# Antibody Fv variants against an Hsp20/alpha crystallin family protein

The target is an Hsp20/alpha crystallin family protein from Euryarchaeota.

Target sequence: MIRRYYIITRDANHSFKENYWHINYCSCNNVEPLTEFNETKESLIATLDMPCVEKEKIEVTSEEKFIRVFAPTTKGFCFKRDINLPFSTYPEKVHATFKKGILVIEIPKKIKHFKVEIK

Starting Fv, with heavy (HC) and light (LC) chains each numbered sequentially: VH: QVQLVQSGAEVKKPGASVKVSCKASGYTFTNYNINWMRQAPGQGLEWMGWIRVYYNIPTYADKFQGRVTFTLDTSISTAYMELSRLRSDDTAVYYCARDSGGGASGFAYWGQGTLVTVSS VL: DVVMTQSPLSLPVTLGQPASISCRSSQSLQLFPNFYSLHWYLQKPGQSPQLLIYLASNRFSGVPDRFSGSGSGTDFTLKISRVEAEDVGVYYCMQALEYPDTFGQGTKLEIK

The two are predicted to dock like this:
């Protein structure tokens, strides 16, 4: 179900006829962007194709096993993608770049590989 | 098996148009994108642009803007490239290639190529 | 446009010897630390290009381990540790960071 917000704002230069409020619809129909995953030894690389998005409005949040992407478009809908990771990451080491309308996220794996000594 | 099969060779006169097809199989067509390249005889590769299949949004290299059109028929998993107002220097092999949506993995799967010869 | 410059353009090699191909970009291809939007292709005679290396250093599935890629920033190298007869063809580097995607001029590898 699509959640909608109604925000009533007052225009700083509004006419007296509209003097008391200006209704902004913050309505985001969430669309899941086309997403592909490519895995390397050290990382999962997610590519999210998000046309009609301004780079500065993209939100990417990372937790140890979870990534959330949210971006409003200039076309009246929002991209949203929740990624549940099959491994733990270092959230502070997740990197993202946005080029050509495509968000590329590098998600490093928290992998320890120890050679166990047999005593 | 991912496979891209292109239409056969074409001979055209200057000023005509050509439409090359690229039929995809072995994967969900709308989950990946199609890039178009060409290669003139004895020359290197040139990127012409791509189409975002899922969104049906083409992007053209500036050099071809206004002469090239990318279209889709998703019911038969086929992409098309049409190049208009052909000239002799458009003689080339034209390739389609599957892209993984972000450019992060290169073009792993290519069609066999379509030779377009433009001669007077 | 990002200009991709390959060197050498012609590479005659003795069978079984190493080969090295350089690719230089007119601007950094960095996506992330240690990840570069630079890919290598081989076009064998009469064939479509085939992907060898993606993101500068990752071998594509089925590519022999005698092929390796390295480099950073603007300077990249493809190496073949021991050239075999099946390695004959034209090698291309390509950047996909900025529109338009651009290829190097190609390096023709031949057995001398």
């Amino acid at each position: 179900m699509i959640r909608r917000y109604y925000i009533i704002t007052r225009d700083a230069n509004h006419s007296f006829k509209e003097n008391y409020w200006h209704i902004n619809y913050c309505s985001c129909n969430n669309v899941e962007p086309l997403t592909e995953f490519n895995e390397t030894k050290e990382s999962l690389i997610a590519t999210l194709d998000m046309p009609c998005v301004e780079k500065e409005k993209i939100e990417v949040t990372s937790e140890e096993k979870f990534i959330r992407v949210f971006a409003p478009t200039t076309k009246g809908f929002c991209f949203k993608r929740d990624i549940n990771l099959p491994f733990s990451t270092y959230p502070e080491k997740v990197h993202a770049t946005f080029k050509k309308g495509i968000l590329v996220i590098e998600i490093p794996k928290k992998i320890k590989h120890f050679k166990v000594e047999i005593k | 098996q991912v496979q891209l099969v292109q239409s056969g060779a074409e001979v055209k006169k200057p000023g005509a148009s050509v439409k090359v097809s690229c039929k995809a199989s072995g994967y969900t067509f709308t989950n990946y994108n199609i890039n178009w390249m060409r290669q003139a005889p004895g020359q290197g590769l040139e990127w012409m642009g791509w189409i975002r299949v899922y969104y049906n949004i083409p992007t053209y290299a500036d050099k071809f803007q206004g002469r090239v059109t990318f279209t889709l028929d998703t019911s038969i998993s086929t992409a098309y490239m049409e190049l208009s107002r052909l000239r002799s220097d458009d003689t080339a092999v034209y390739y389609c290639a599957r892209d993984s949506g972000g450019g992060a993995s290169g073009f792993a799967y290519w069609g066999q190529g379509t030779l377009v010869t433009v001669s007077s | 446009d990002v200009v991709m410059t390959q060197s050498p353009l012609s590479l005659p090699v003795t069978l079984g010897q190493p080969a090295s191909i350089s690719c230089r970009s007119s601007q950094s291809l960095q996506l992330f630390p240690n990840f570069y939007s630079l890919h290598w292709y081989l076009q064998k005679p009469g064939q479509s290009p085939q992907l060898l290396i993606y993101l500068a250093s990752n071998r594509f599935s089925g590519v022999p381990d005698r092929f390796s890629g390295s480099g950073s920033g603007t300077d990249f190298t493809l190496k073949i540790s021991r050239v075999e007869a099946e390695d004959v063809g034209v090698y291309y580097c390509m950047q996909a960071l900025e529109y338009p995607d651009t290829f190097g001029q190609g390096t023709k590898l031949e057995i001398k």

All structures and effects described here are computational predictions, and binding has not been measured.

## LC Y99->E

LC Y99->E, in CDR-L3, is expected to reduce affinity and is not kept. The tyrosine rests against target K100, whereas the glutamate variant cannot be placed on the target with confidence. A charge complementary to lysine appears to be no substitute for the tyrosine's packing.

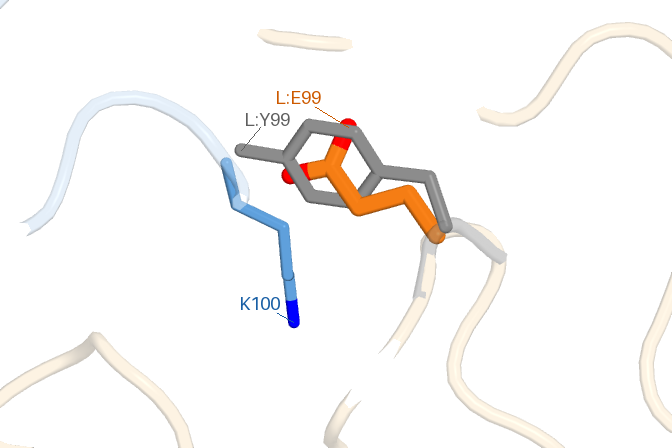
LC Y99->E beside target K100, overlaid on the baseline pose, with the old side chain gray, the new one orange and the target blue. These views use one predicted model apiece and draw its polar contacts as dashes; a bond that most other predictions lack is treated as absent in the text.

## HC Y55->S

A large reduction in affinity is expected from HC Y55->S in CDR-H2, so the baseline stands. The tyrosine hydrogen-bonds to the backbone of target L34 and D49 and packs against D49, P51 and F79. With serine, no reliable pose emerges; it retains a hydroxyl but probably lacks the reach and surface to fill this site.

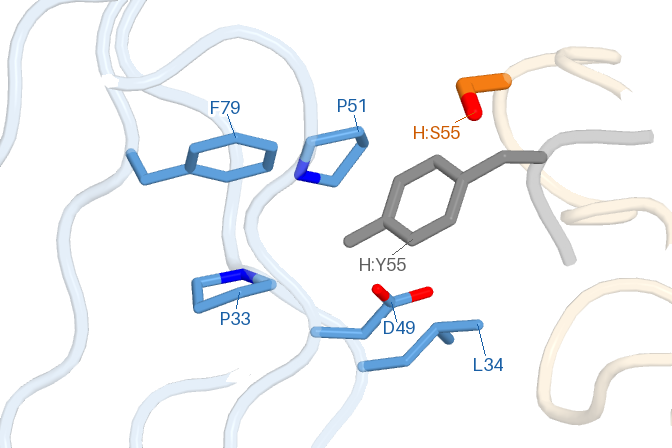
HC Y55->S with target P33, L34, D49, P51 and F79.

## HC N31->F

HC N31->F, in CDR-H1, is expected to leave affinity about the same and is set aside. Either residue only grazes target L34, so the ring finds little to bury. The pose shifts, separating HC W50 from target I102 and removing the packing of HC S100 against target E36.

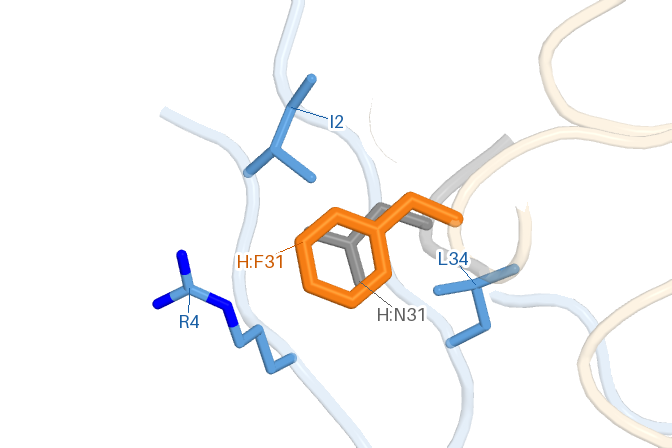
HC N31->F with target I2, R4 and L34.

## LC A96->W

Little change in affinity is expected from LC A96->W in CDR-L3, and alanine stays. Both residues hydrogen-bond to target K100 through their own backbone, which may explain why side-chain size matters little. Neighboring LC L97 gains contact with target K99, without evident benefit.

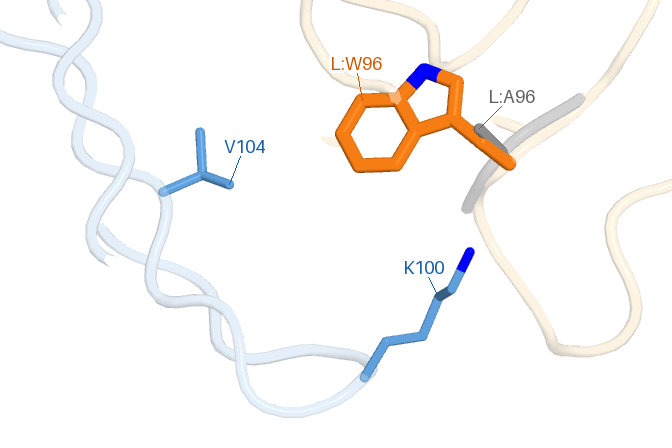
LC A96->W with target K100 and V104, the baseline overlaid on the variant's pose.

## HC S100->N

HC S100->N, in CDR-H3, is expected to enhance affinity, and the variant becomes the baseline. Serine hydrogen-bonds to and packs against target E36, while asparagine has no persistent partner on the target. LC F32 also loses contact with target I105. These changes do not explain the gain.

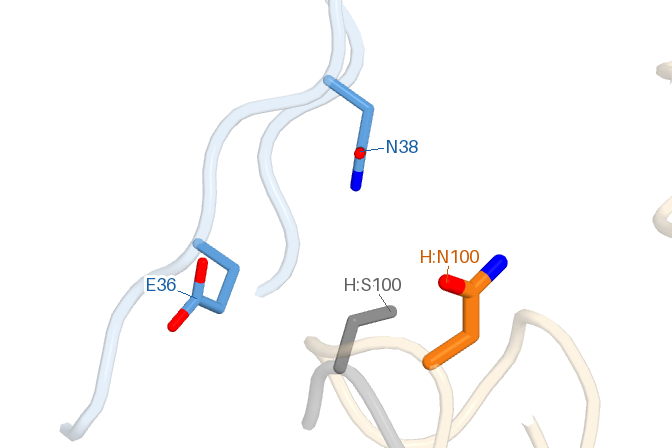
HC S100->N with target E36 and N38.

## LC Y99->F

The CDR-L3 replacement LC Y99->F is expected to reduce affinity and is dropped. Phenylalanine still lies against target K100, and LC F32 regains target I105, so the contacts offer no clear cause. Together with the glutamate result, this suggests that both the ring and the hydroxyl of tyrosine contribute.

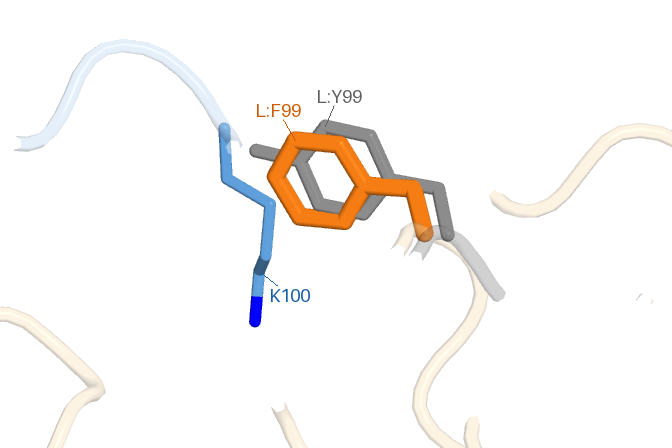
LC Y99->F with target K100, the baseline overlaid on the variant's pose.

## HC Y55->I

Reduced affinity is expected for HC Y55->I in CDR-H2, so tyrosine remains. Isoleucine touches target P51 and F77 but gives up the backbone hydrogen bonds and the packing against D49 and F79. In the shifted pose, HC Y54 reaches target V31 and bonds to D49, while HC R52 loses its bond to the target K100 backbone and HC I57 leaves target P51. Like serine, isoleucine seems unable to replace a ring that both packs and positions a hydroxyl.

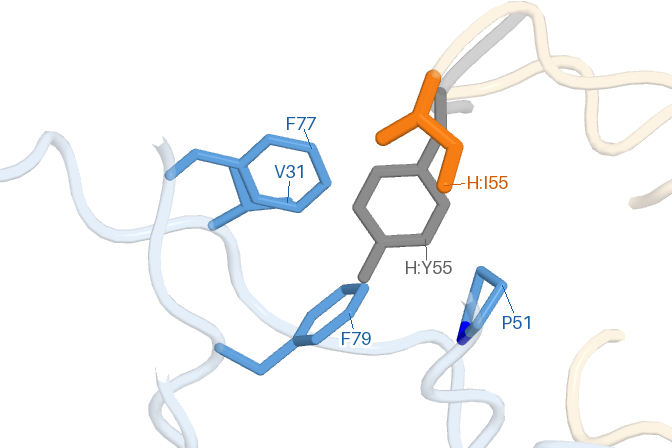
HC Y55->I with target V31, P51, F77 and F79, the baseline overlaid on the variant's pose.

## HC N33->F

In CDR-H1, HC N33->F is expected to enhance affinity and is carried forward. Asparagine scarcely reaches target D49, whereas phenylalanine packs against the strand residues D49 and I102. HC W50 also gains contact with target K100. The larger, nonpolar side chain plausibly fills a gap beside the hydrophobic isoleucine.

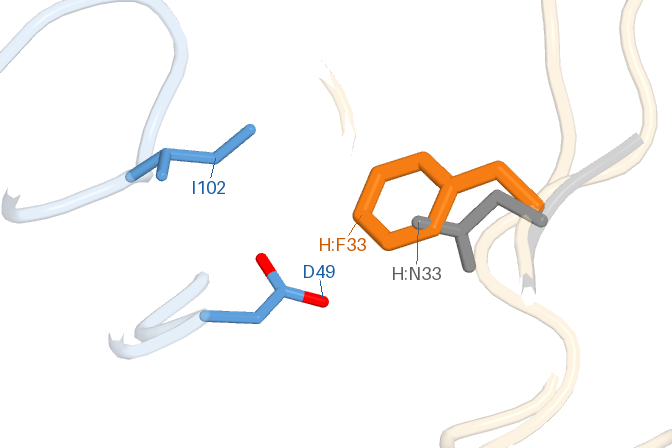
HC N33->F with target D49 and I102.

## LC F32->L

Enhanced affinity is expected from LC F32->L in CDR-L1, which joins the baseline. Leucine preserves contact with target H95, A96, T97, V104 and E106, giving up I105. Elsewhere, HC N100 forms hydrogen bonds to target R4, LC P33 meets target H95, and HC R52 loses its packing against target D49. A smaller, aliphatic side chain may fit these strands better, although the contacts do not establish this.

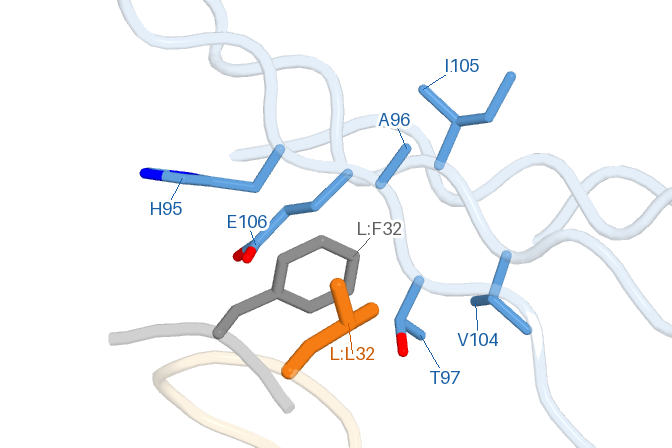
LC F32->L with target H95, A96, T97, V104, I105 and E106.

## LC A96->G

LC A96->G, in CDR-L3, leaves the expected affinity essentially unchanged and is not adopted. Its backbone hydrogen bond to target K100 survives, as with tryptophan, again pointing to a main-chain role. HC N100 loses its bonds to target R4, and LC Y54 its contact with target I2, at no apparent cost.

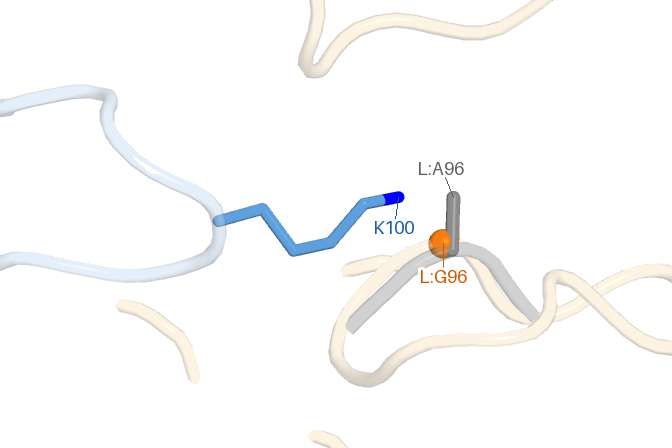
LC A96->G with target K100.

## LC L31->F

With LC L31->F in CDR-L1, affinity is expected to stay about level, and leucine is retained. Leucine lies against target T97 and K99; phenylalanine trades K99 for V104 and adds a backbone hydrogen bond to T97. LC F35 gains target E106 while LC Y54 loses target I2. These exchanges may roughly cancel.

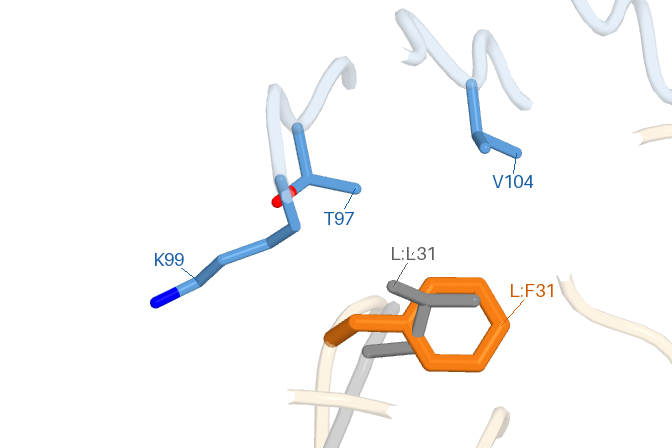
LC L31->F with target T97, K99 and V104.

## LC L97->I

No appreciable change in affinity is expected from LC L97->I in CDR-L3, so the baseline stands. Both isomers pack against target K99, presumably offering similar nonpolar surface. The links from HC N100 to target R4 and from LC Y54 to target I2 again disappear without evident penalty.

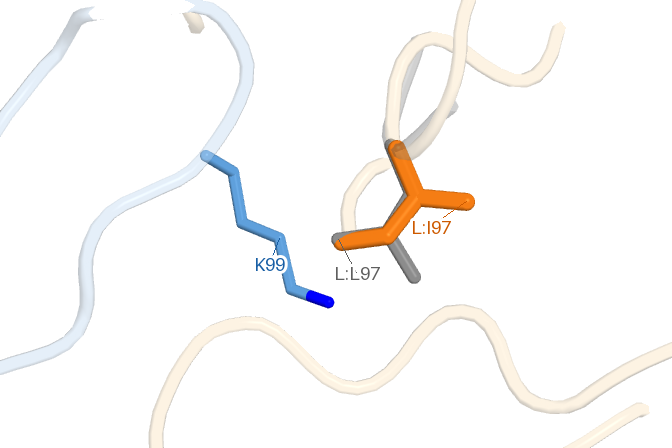
LC L97->I with target K99.

## HC T30->L

HC T30->L, in CDR-H1, is expected to be roughly neutral for affinity and is not kept. Threonine and leucine each just brush target L34, suggesting that the position is too peripheral for added hydrophobicity to help.

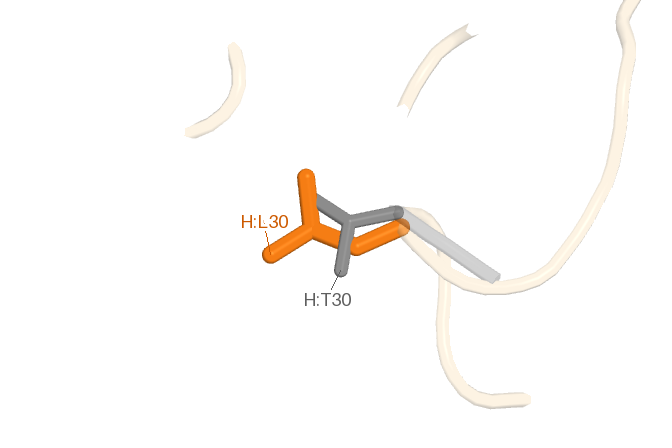
HC T30->L, with no target residue near enough to be drawn.

## HC A104->L

The CDR-H3 replacement HC A104->L is expected to enhance affinity and enters the baseline. Alanine makes no lasting contact, but leucine reaches target K100 and I102, and LC L31 gains target V104. The longer side chain probably extends the nonpolar packing that HC F33 and W50 provide around target I102. The gain comes despite loss of the HC N100 bonds to target R4 and the LC Y54 contact with target I2.

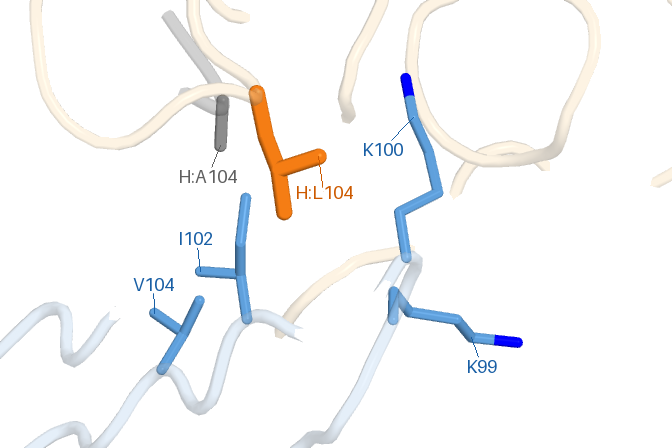
HC A104->L with target K99, K100, I102 and V104.

## HC G101->D

HC G101->D, in CDR-H3, is expected to reduce affinity sharply and is rejected. Glycine lies at the edge of target E36, whereas aspartate presses against T47. HC N100 engages target E36 and the HC G102 backbone bonds to target K100, but HC W50 loses that lysine and HC Y55 loses its hydrogen bond and packing with target L34. A carboxylate may be unfavorable near acidic target E36 and D49, or the loop may need glycine's flexibility.

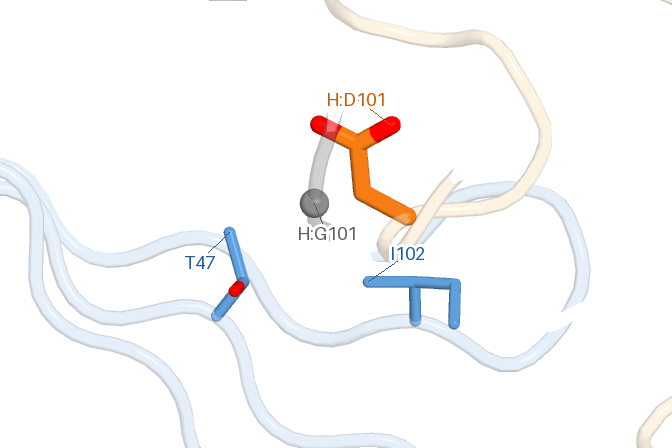
HC G101->D with target T47 and I102, the baseline overlaid on the variant's pose.

## Combined replacements

The best design of the series carries HC N33->F, HC S100->N, HC A104->L and LC F32->L. Together they are expected to enhance affinity greatly over the starting Fv.

Final sequence: VH: QVQLVQSGAEVKKPGASVKVSCKASGYTFTNYFINWMRQAPGQGLEWMGWIRVYYNIPTYADKFQGRVTFTLDTSISTAYMELSRLRSDDTAVYYCARDNGGGLSGFAYWGQGTLVTVSS VL: DVVMTQSPLSLPVTLGQPASISCRSSQSLQLLPNFYSLHWYLQKPGQSPQLLIYLASNRFSGVPDRFSGSGSGTDFTLKISRVEAEDVGVYYCMQALEYPDTFGQGTKLEIK

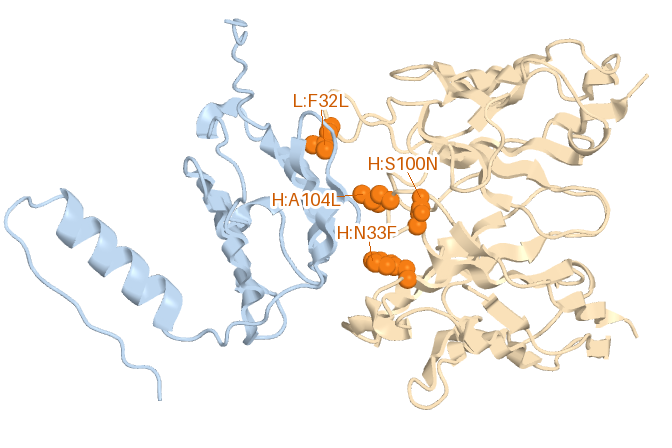
The final complex, with the target pale blue, the binder pale orange and side chains that differ from the start as orange spheres.

## What the predictions favor

On the heavy chain, the predictions favor tyrosine at HC 55, packing against target L34, D49, P51 and F79 while hydrogen-bonding to the target backbone. HC R52 supports it with a salt bridge to target D49. Around target I102, large nonpolar side chains are preferred, as supplied by HC F33, W50 and L104. Asparagine is favored over serine at HC 100, for no clear structural reason.

On the light chain, acidic LC E98 and D101 pair with target K99 and K100, respectively, and tyrosine is preferred at LC 99 against the latter lysine. Leucine at LC 32 suits the strand surface of target I45, H95, V104 and E106 better than phenylalanine does.

The replacements tried at HC 30 and 31 and LC 31, 96 and 97 make little predicted difference. The predictions argue against serine or isoleucine at HC 55, glutamate or phenylalanine at LC 99, and aspartate in place of HC G101.